# A helical minibinder against a MarR-type helix-turn-helix protein

The surface that the binder covered on its target, an HTH marR-type domain-containing protein, was formed by several helices and the short loops between them. It combined nonpolar side chains and exposed loop backbone with a scattering of charged groups. The structures and the effects on binding described here are a computer model's estimates, and none was measured.

Target sequence: MNDIDAPLPPDVLARRLTEVYDLVGPLYRRAQRGVEQGLAADGLSVGVRAVLTMLRRGGPMTVPQMGRAQAISRQFVQRMVNEAAALDLVESIPNPAHRRSSLIRLTDRGRAAIDGVLDREHRLLREVGSDLTDADVTTCLRVLGAMLTALDHVADA

Starting binder, 90 residues: SEEEEKEELLAKILEYIKIFQKFVIEEAKEMVEEGVSKKSLRRFYDNAWFISHLMVLQYMAVADPDDKEAIEEVKKMRKSFLKELKKILS

Computed backbone of the complex, before any changes:
């Protein structure tokens, strides 16, 4: 009598996770072609696009908040915000929670620019699979997250 | 001219590559000094790895594909940057 919900034995788990890993390369290569085409078409630097994407998804943010969200450099984010502001894609507004800091938000031009980029991405993804559920996606994220965590010690070597 | 516009764009992309690398190194040193968790340092490295990769792709998308020396120099800059970053975060 099989317990289909029991944890997989280590050797079986390794073989099954290899099947997941083998999809990563092809997925990345197909996504990379789309990124290359988008970079050529958008006229936006990689950094400016990252700032606009954060603001589109999360609403107005301070520069330190954006740096933490991307887990990169606050100073680089500030430089990209300055560039985006010079292009009239973002603007500074008062921060009601803290008088000495500013919130950065999209202008109408900035929203239009990033909406075009995101619409292209979403259009492709809407047709991936008609029967995928939230449970499917949640399980996939859990498996990929576990694999990333397990591989952390390899990168440390 | 088109040639002048292409050269200006390449110079701007290269400037942003250099600025990105400088500020990421500075932030990495600060994070280590502050005792940021190992998990956060790994995420920071992964994001820097990916963003620097995209910057090289952007340079290559604009550059003359026959200018192999320029392309290899940008790739070498990224490789050196990642090596230094990994040393700091280790």
């Amino acid at each position: 009598m099989n317990d289909i919900d029991a944890p997989l034995p280590p050797d079986v788990l390794a073989r099954r996770l290899t099947e997941v890993y083998d999809l990563v390369g092809p997925l990345y290569r197909r996504a990379q072609r789309g990124v290359e085409q988008g970079l050529a078409a958008d006229g936006l630097s990689v950094g400016v696009r990252a700032v606009l994407t954060m603001l589109r998804r999360g609403g107005p943010m301070t520069v330190p908040q954006m740096g933490r969200a991307q887990a990169i450099s606050r100073q680089f984010v500030q430089r990209m915000v300055n560039e985006a502001a010079a292009l009239d894609l973002v603007e500074s507004i008062p921060n009601p929670a803290h008088r000495r800091s500013s919130l950065i938000r999209l202008t109408d031009r900035g929203r239009a620019a990033i909406d075009g980029v995101l619409d292209r991405e979403h259009r492709l993804l809407r047709e991936v699979g008609s029967d995928l559920t939230d449970a499917d996606v949640t399980t996939c994220l859990r498996v990929l997250g576990a694999m990333l965590t397990a591989l952390d010690h390899v990168a440390d070597a | 001219s088109e040639e002048e516009e292409k050269e200006e764009l390449l110079a701007k992309i290269l400037e942003y590559i250099k600025i990105f690398q400088k500020f990421v190194i500075e932030e990495a040193k600060e994070m280590v000094e502050e005792g940021v968790s190992k998990k956060s340092l790994r995420r920071f490295y992964d994001n820097a790895w990916f963003i620097s990769h995209l910057m090289v792709l952007q340079y290559m998308a604009v550059a003359d594909p026959d200018d192999k020396e320029a392309i290899e120099e940008v790739k070498k800059m990224r490789k050196s940057f990642l090596k230094e970053l990994k040393k700091i975060l280790s």

The binder's first helix lay along target S73, Q75, F76, R79, M80 and E83. Its second helix met the target loop at A71 and I72, covered V46, and reached Y28, Q32, E36 and D156. Every substitution below was made in the binder, and each mutant was compared with the parent, the best design up to that point.

## 1. Positions 12, 20 and 23

The first mutant combined K12→H, F20→Q and F23→L in the first helix. K12 had formed a salt bridge with target E83, while both phenylalanines rested on target F76, and F23 also on Q75.

Predicted binding was greatly reduced, and the model could not place the binder reliably. Stripping aromatic cover from target F76 may have contributed, but the substitutions were not separated.

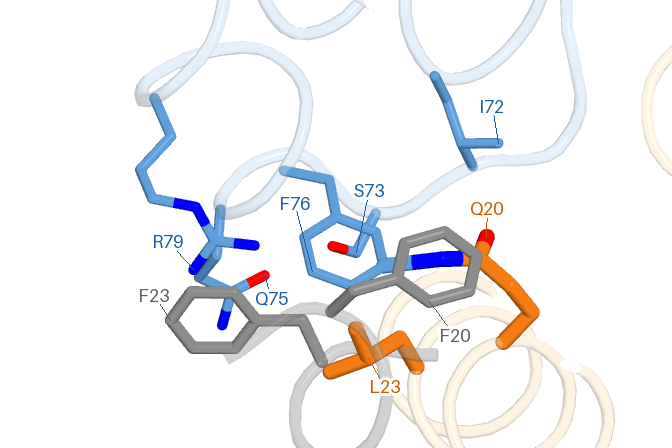
F23→L and F20→Q near target I72, S73, Q75, F76 and R79, with old side chains in gray, new ones in orange and target residues in blue. Each close-up shows one of several predicted models, with close polar atoms joined by dashes; the text counts only contacts that most of the models share.

## 2. Positions 12, 20 and 42

K12→L and F20→W came together with R42→L. K12 had paired with target E83 and F20 had touched F76. R42, in the second helix, had lain against target D152 and A155 and formed a salt bridge with D156.

This mutant came out far behind in the prediction, with no dependable bound arrangement. Leucine cannot pair with a carboxylate, and tryptophan needs more room than phenylalanine, so either kind of change could have been costly.

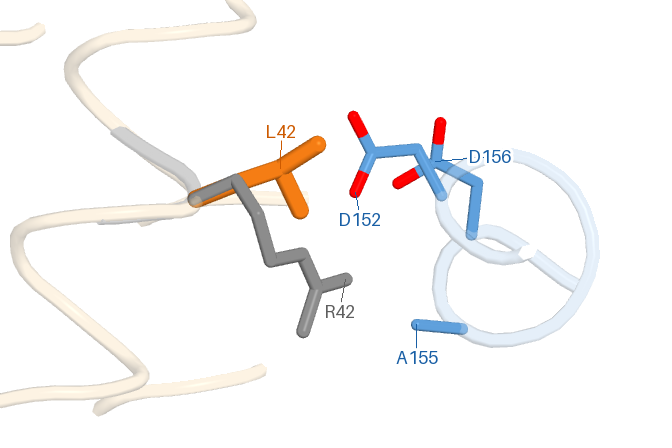
R42→L near target D152, A155 and D156, with the mutant laid onto the parent's pose.

## 3. Position 19

I19→D replaced a first-helix residue that only grazed target F76 and R79.

The mutant was a much poorer predicted binder, and its position on the target was uncertain. The slight contacts of I19 did not explain so large a loss, which may have depended on the surrounding residues of this parent.

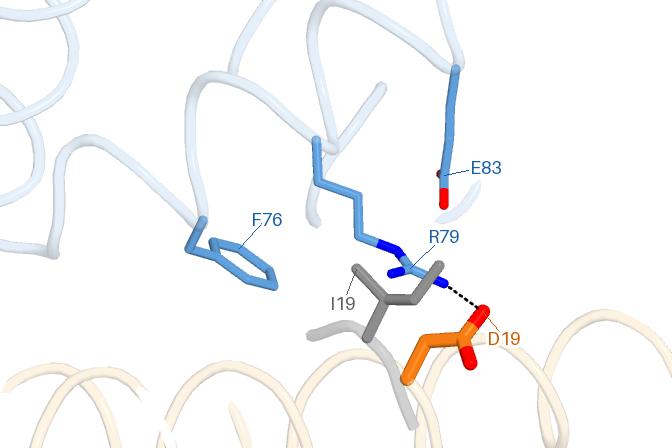
I19→D near target F76, R79 and E83.

## 4. Position 24

V24→S put a smaller, polar side chain on the first helix, where valine had made glancing contact with target S73.

Predicted binding was greatly improved, and this mutant became the parent. Serine touched target S73 just as lightly, so the contacts offered no explanation. Possibly the smaller residue let the helix settle better beside the target loop.

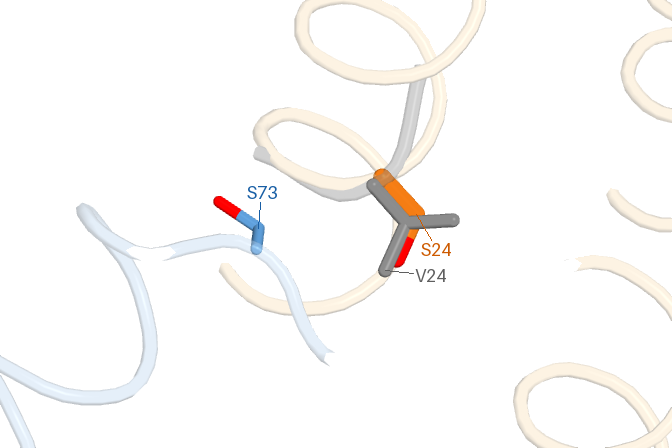
V24→S beside target S73.

## 5. Positions 19, 20 and 24

I19→F, F20→Y and S24→M enlarged a cluster of first-helix residues. In the new parent, I19 lay against target F76 and R79, F20 rested on F76, and S24 brushed S73.

The prediction put this mutant far behind. Y20 kept contact with target F76 and M24 reached I72 and S73, but F19 hardly met its partners. Binder E26, E30 and F44 lost their contacts with target Q75, R74 and I72, respectively. The combined bulk probably shifted the helix.

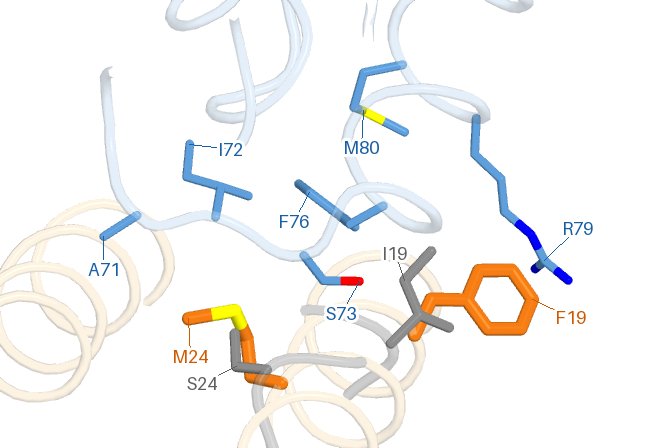
I19→F and S24→M near target A71, I72, S73, F76, R79 and M80.

## 6. Position 23

F23→D exchanged the ring that lay on target Q75 and F76 for a short acidic side chain.

Predicted binding was reduced. D23 still touched both residues, hydrogen-bonded to target S73 and the backbone of F76, and formed a salt bridge with R79. However, binder E15 lost its own bridge to R79, and E26 lost its hydrogen bond to target Q75. In this parent, the new polar contacts apparently did not repay what was given up.

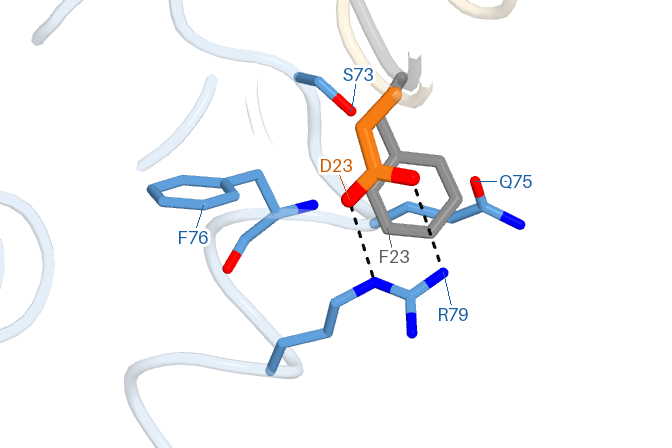
F23→D among target S73, Q75, F76 and R79.

## 7. Position 30

E30→K reversed the charge of a first-helix residue that had formed a salt bridge with target R74.

Predicted binding was essentially unchanged, and the parent was kept. K30 found no lasting partner. The bridge was evidently dispensable, as is common where water competes for exposed charges.

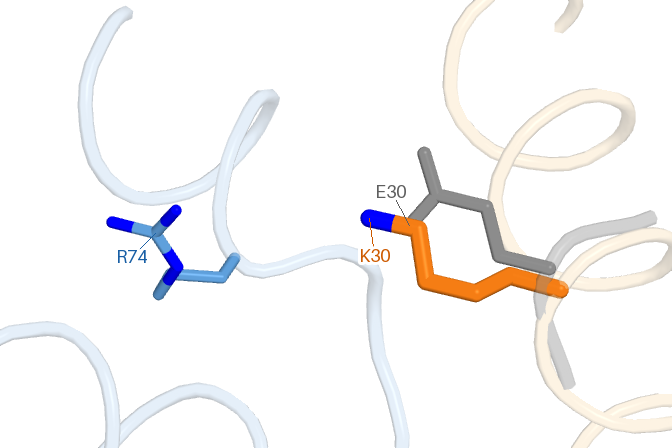
E30→K near target R74.

## 8. Position 61

A61→W placed the largest side chain on the second helix, where alanine had just reached target E36 and A40.

The result was a far poorer predicted binder. W61 leaned on target E36, but binder H53 lost its hydrogen bond to target Y28, and L54 and M55 both left target V46. The ring probably wedged the helix away from the surface.

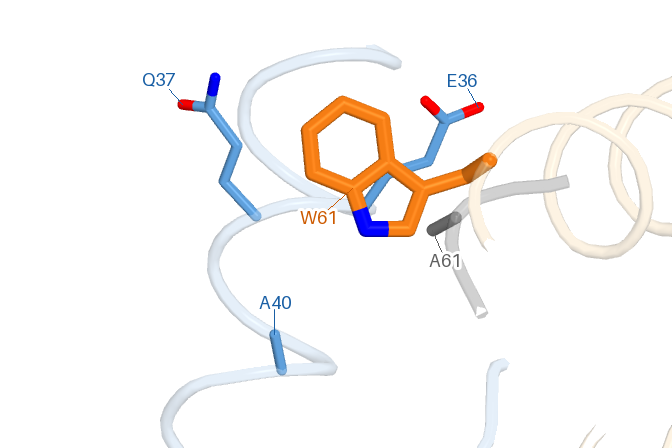
A61→W near target E36, Q37 and A40.

## 9. Positions 15, 20 and 23

This mutant carried E15→D, F20→R and F23→M. E15 had paired with target R79, F20 had touched F76, and F23 had covered Q75 and F76.

Predicted binding fell sharply, and no trustworthy complex emerged. Arginine seemed ill suited to the nonpolar ring of target F76, although the other substitutions could have shared the responsibility.

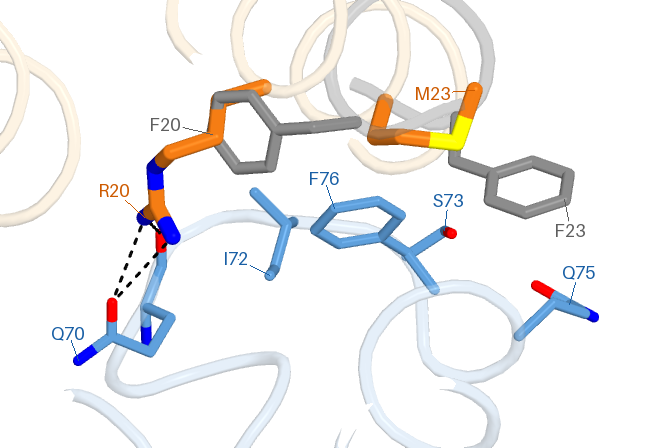
F23→M and F20→R near target Q70, I72, S73, Q75 and F76.

## 10. Positions 16, 23 and 47

Y16→H and F23→D in the first helix accompanied N47→S in the second. Y16 had touched target S45, M80 and E83, hydrogen-bonding to the last, and F23 had covered Q75 and F76. N47 had touched target A71 and hydrogen-bonded to the backbone of Q70.

The mutant came out ahead in the prediction and became the parent, retaining S24. H16 kept the contact with target M80 and the bond to E83, while S47 bonded to the backbone of both Q70 and A71. D23 again bound target R79 and the backbone of F76, and binder E15 and E26 again lost their partners. Because F23→D alone had been unfavorable, the gain presumably required one or both of the other substitutions.

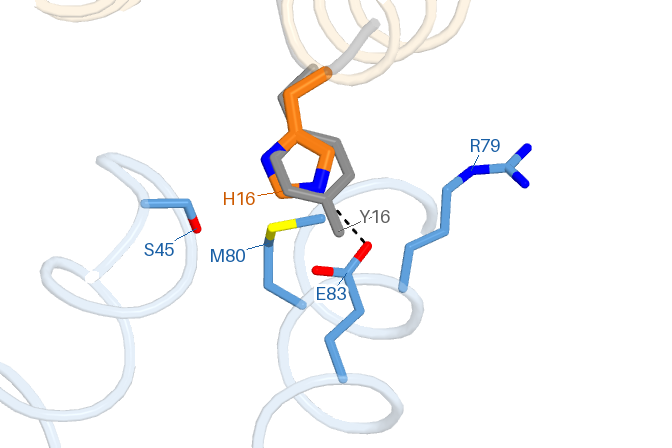
Y16→H near target S45, R79, M80 and E83.

## 11. Positions 16, 19 and 60

H16→D and I19→D were combined with M60→K in the second helix. H16 had touched target M80 and bonded to E83, I19 had rested on F76 and R79, and M60 had no regular partner.

The prediction left this mutant level with the parent, which was retained. D16 sat near the like charge of target E83, D19 stayed against F76 and R79, and K60 formed a salt bridge with E36. The tolerance of D19, in contrast to mutant 3, suggested that its effect depended on the rest of the binder.

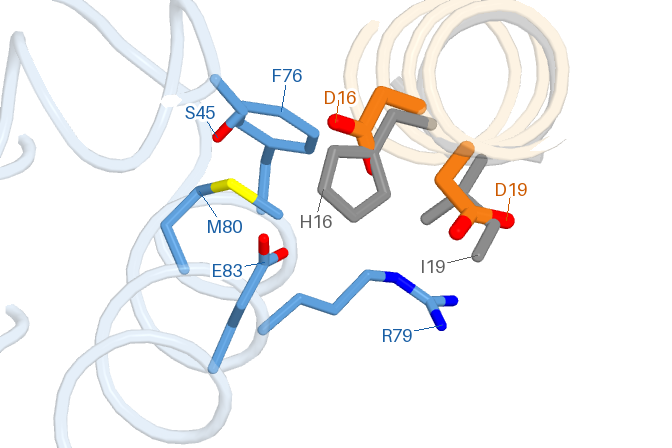
H16→D and I19→D near target S45, F76, R79, M80 and E83.

## 12. Positions 48, 53 and 61

A48→G, H53→N and A61→G all fell in the second helix. A48 had no persistent target contact, H53 hydrogen-bonded to target Y28, and A61 rested on A40.

Predicted binding was greatly reduced, with no well-defined placement. The glycines may have loosened the helix, and the shorter asparagine may have failed to reach target Y28.

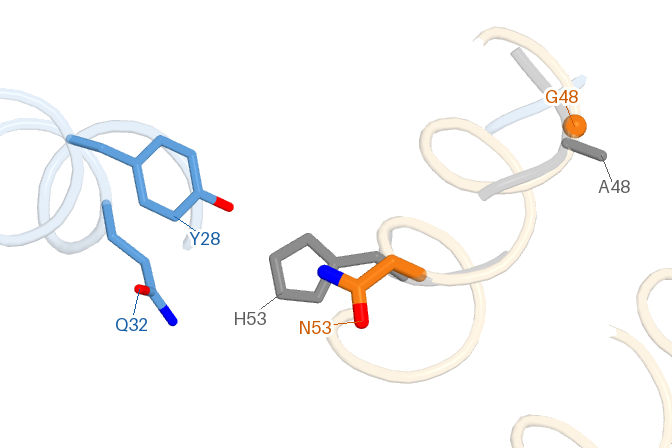
H53→N and A48→G, with target Y28 and Q32 shown and the mutant laid onto the parent's pose.

## 13. Position 16

H16→D was next made alone, removing the ring that touched target M80 and bonded to E83.

There was no appreciable change in predicted binding, and the parent stood. D16 again lay close to target E83, even though both were acidic. The histidine's contacts therefore seemed to matter little, and K60 was not needed to offset their loss.

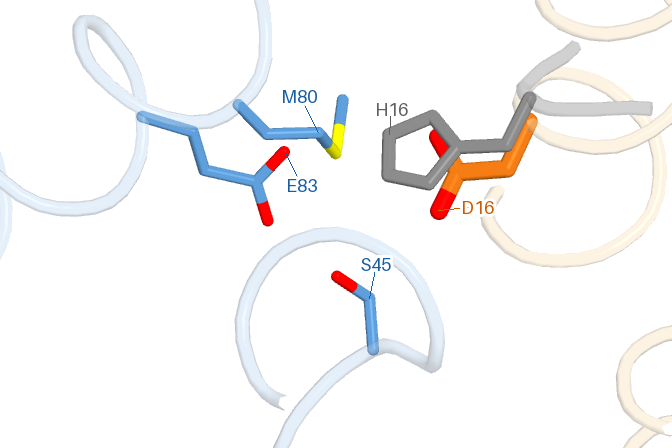
H16→D near target S45, M80 and E83.

## 14. Positions 12, 39 and 58

K12→H was joined by K39→I and Q58→Y in the second helix. The lysines only skimmed target E83 and D152, respectively. Q58 lay against target L39 and V46 and hydrogen-bonded to the backbone of L44 and V46.

This mutant finished far behind in the prediction and could not be positioned with confidence. Q58→Y was the likeliest cause, since tyrosine cannot reproduce an amide's grip on backbone, but it was not tested alone.

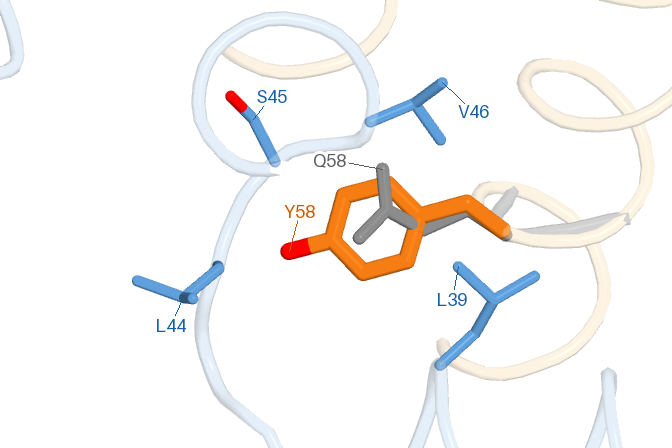
Q58→Y near target L39, L44, S45 and V46, with the mutant laid onto the parent's pose.

## 15. Position 23

D23→I replaced the aspartate that touched target Q75, bonded to the backbone of F76 and paired with R79.

Predicted binding was about the same, so D23 was kept. I23 rested on target Q75 and F76 without the polar bonds. Binder E27 and E30 lost their bridges to target R74, and F44 left target A71. Nonpolar contact apparently served about as well as charge here.

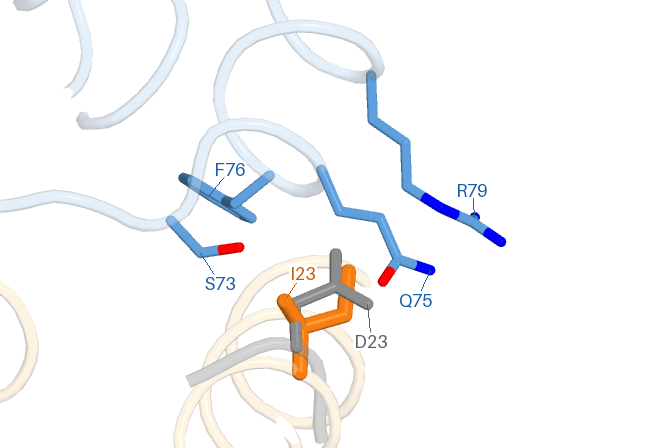
D23→I among target S73, Q75, F76 and R79.

## 16. Position 43

R43→K altered a second-helix residue that touched target A71 and hydrogen-bonded to the backbone of R68 and A69.

The mutant was an equivalent predicted binder and did not replace the parent. K43 only brushed target A71, while binder D23 gained closer contact with target R79. The arginine's backbone bonds appeared to be expendable.

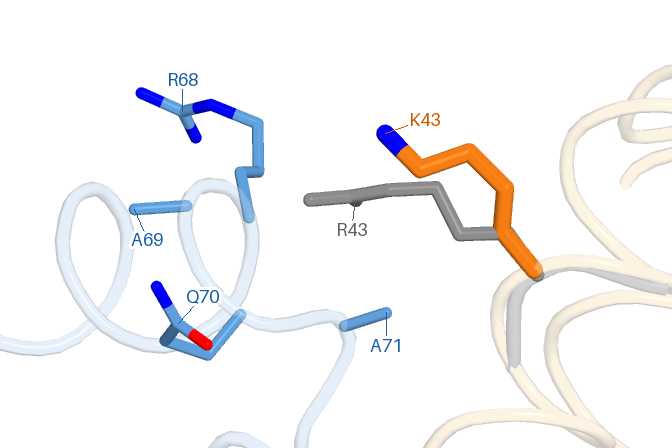
R43→K near target R68, A69, Q70 and A71.

## The final design

Mutant 10 was the best design overall. It carried Y16→H, F23→D, V24→S and N47→S, had a confidently modelled interface, and was a far better predicted binder than the starting design.

Final sequence: SEEEEKEELLAKILEHIKIFQKDSIEEAKEMVEEGVSKKSLRRFYDSAWFISHLMVLQYMAVADPDDKEAIEEVKKMRKSFLKELKKILS

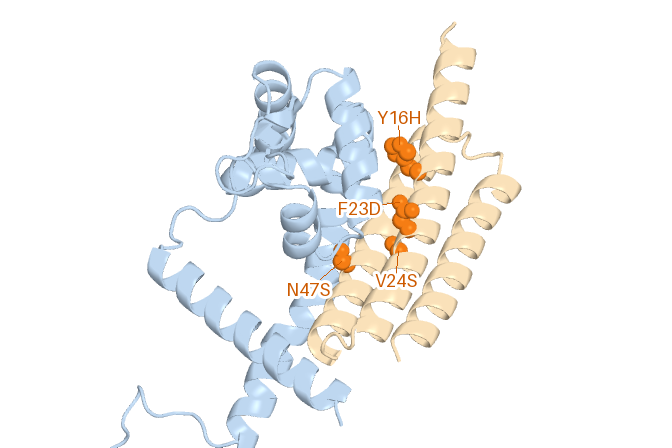
The final complex, with the target in pale blue, the binder in pale orange and the side chains that differ from the start as orange spheres.

## What the predictions favored

The favored binder held nonpolar side chains against the target's nonpolar patches: F20 on target F76, F44 and I51 on I72, and L54 and M55 on V46. Every mutant that replaced F20 was a much poorer predicted binder, although each had other substitutions too. Neutral polar residues met the target's loop backbone, with S47 at Q70 and A71, and Q58 at L44 and V46. Binder H53 bonded to target Y28, and R42 paired with target D152 and D156. None of these roles was tested in isolation.

The clearest single gain came from a small serine at binder position 24, and alanine was strongly preferred to tryptophan at 61. Positions 16, 30 and 43 tolerated the alternatives tried alone, whereas aspartate at 19 or 23 depended on its context. The predictions argued against bulk at 61, crowding at 19, 20 and 24 together, and probably glycines in the second helix. They seemed to reward a close fit of both helices more than any individual salt bridge.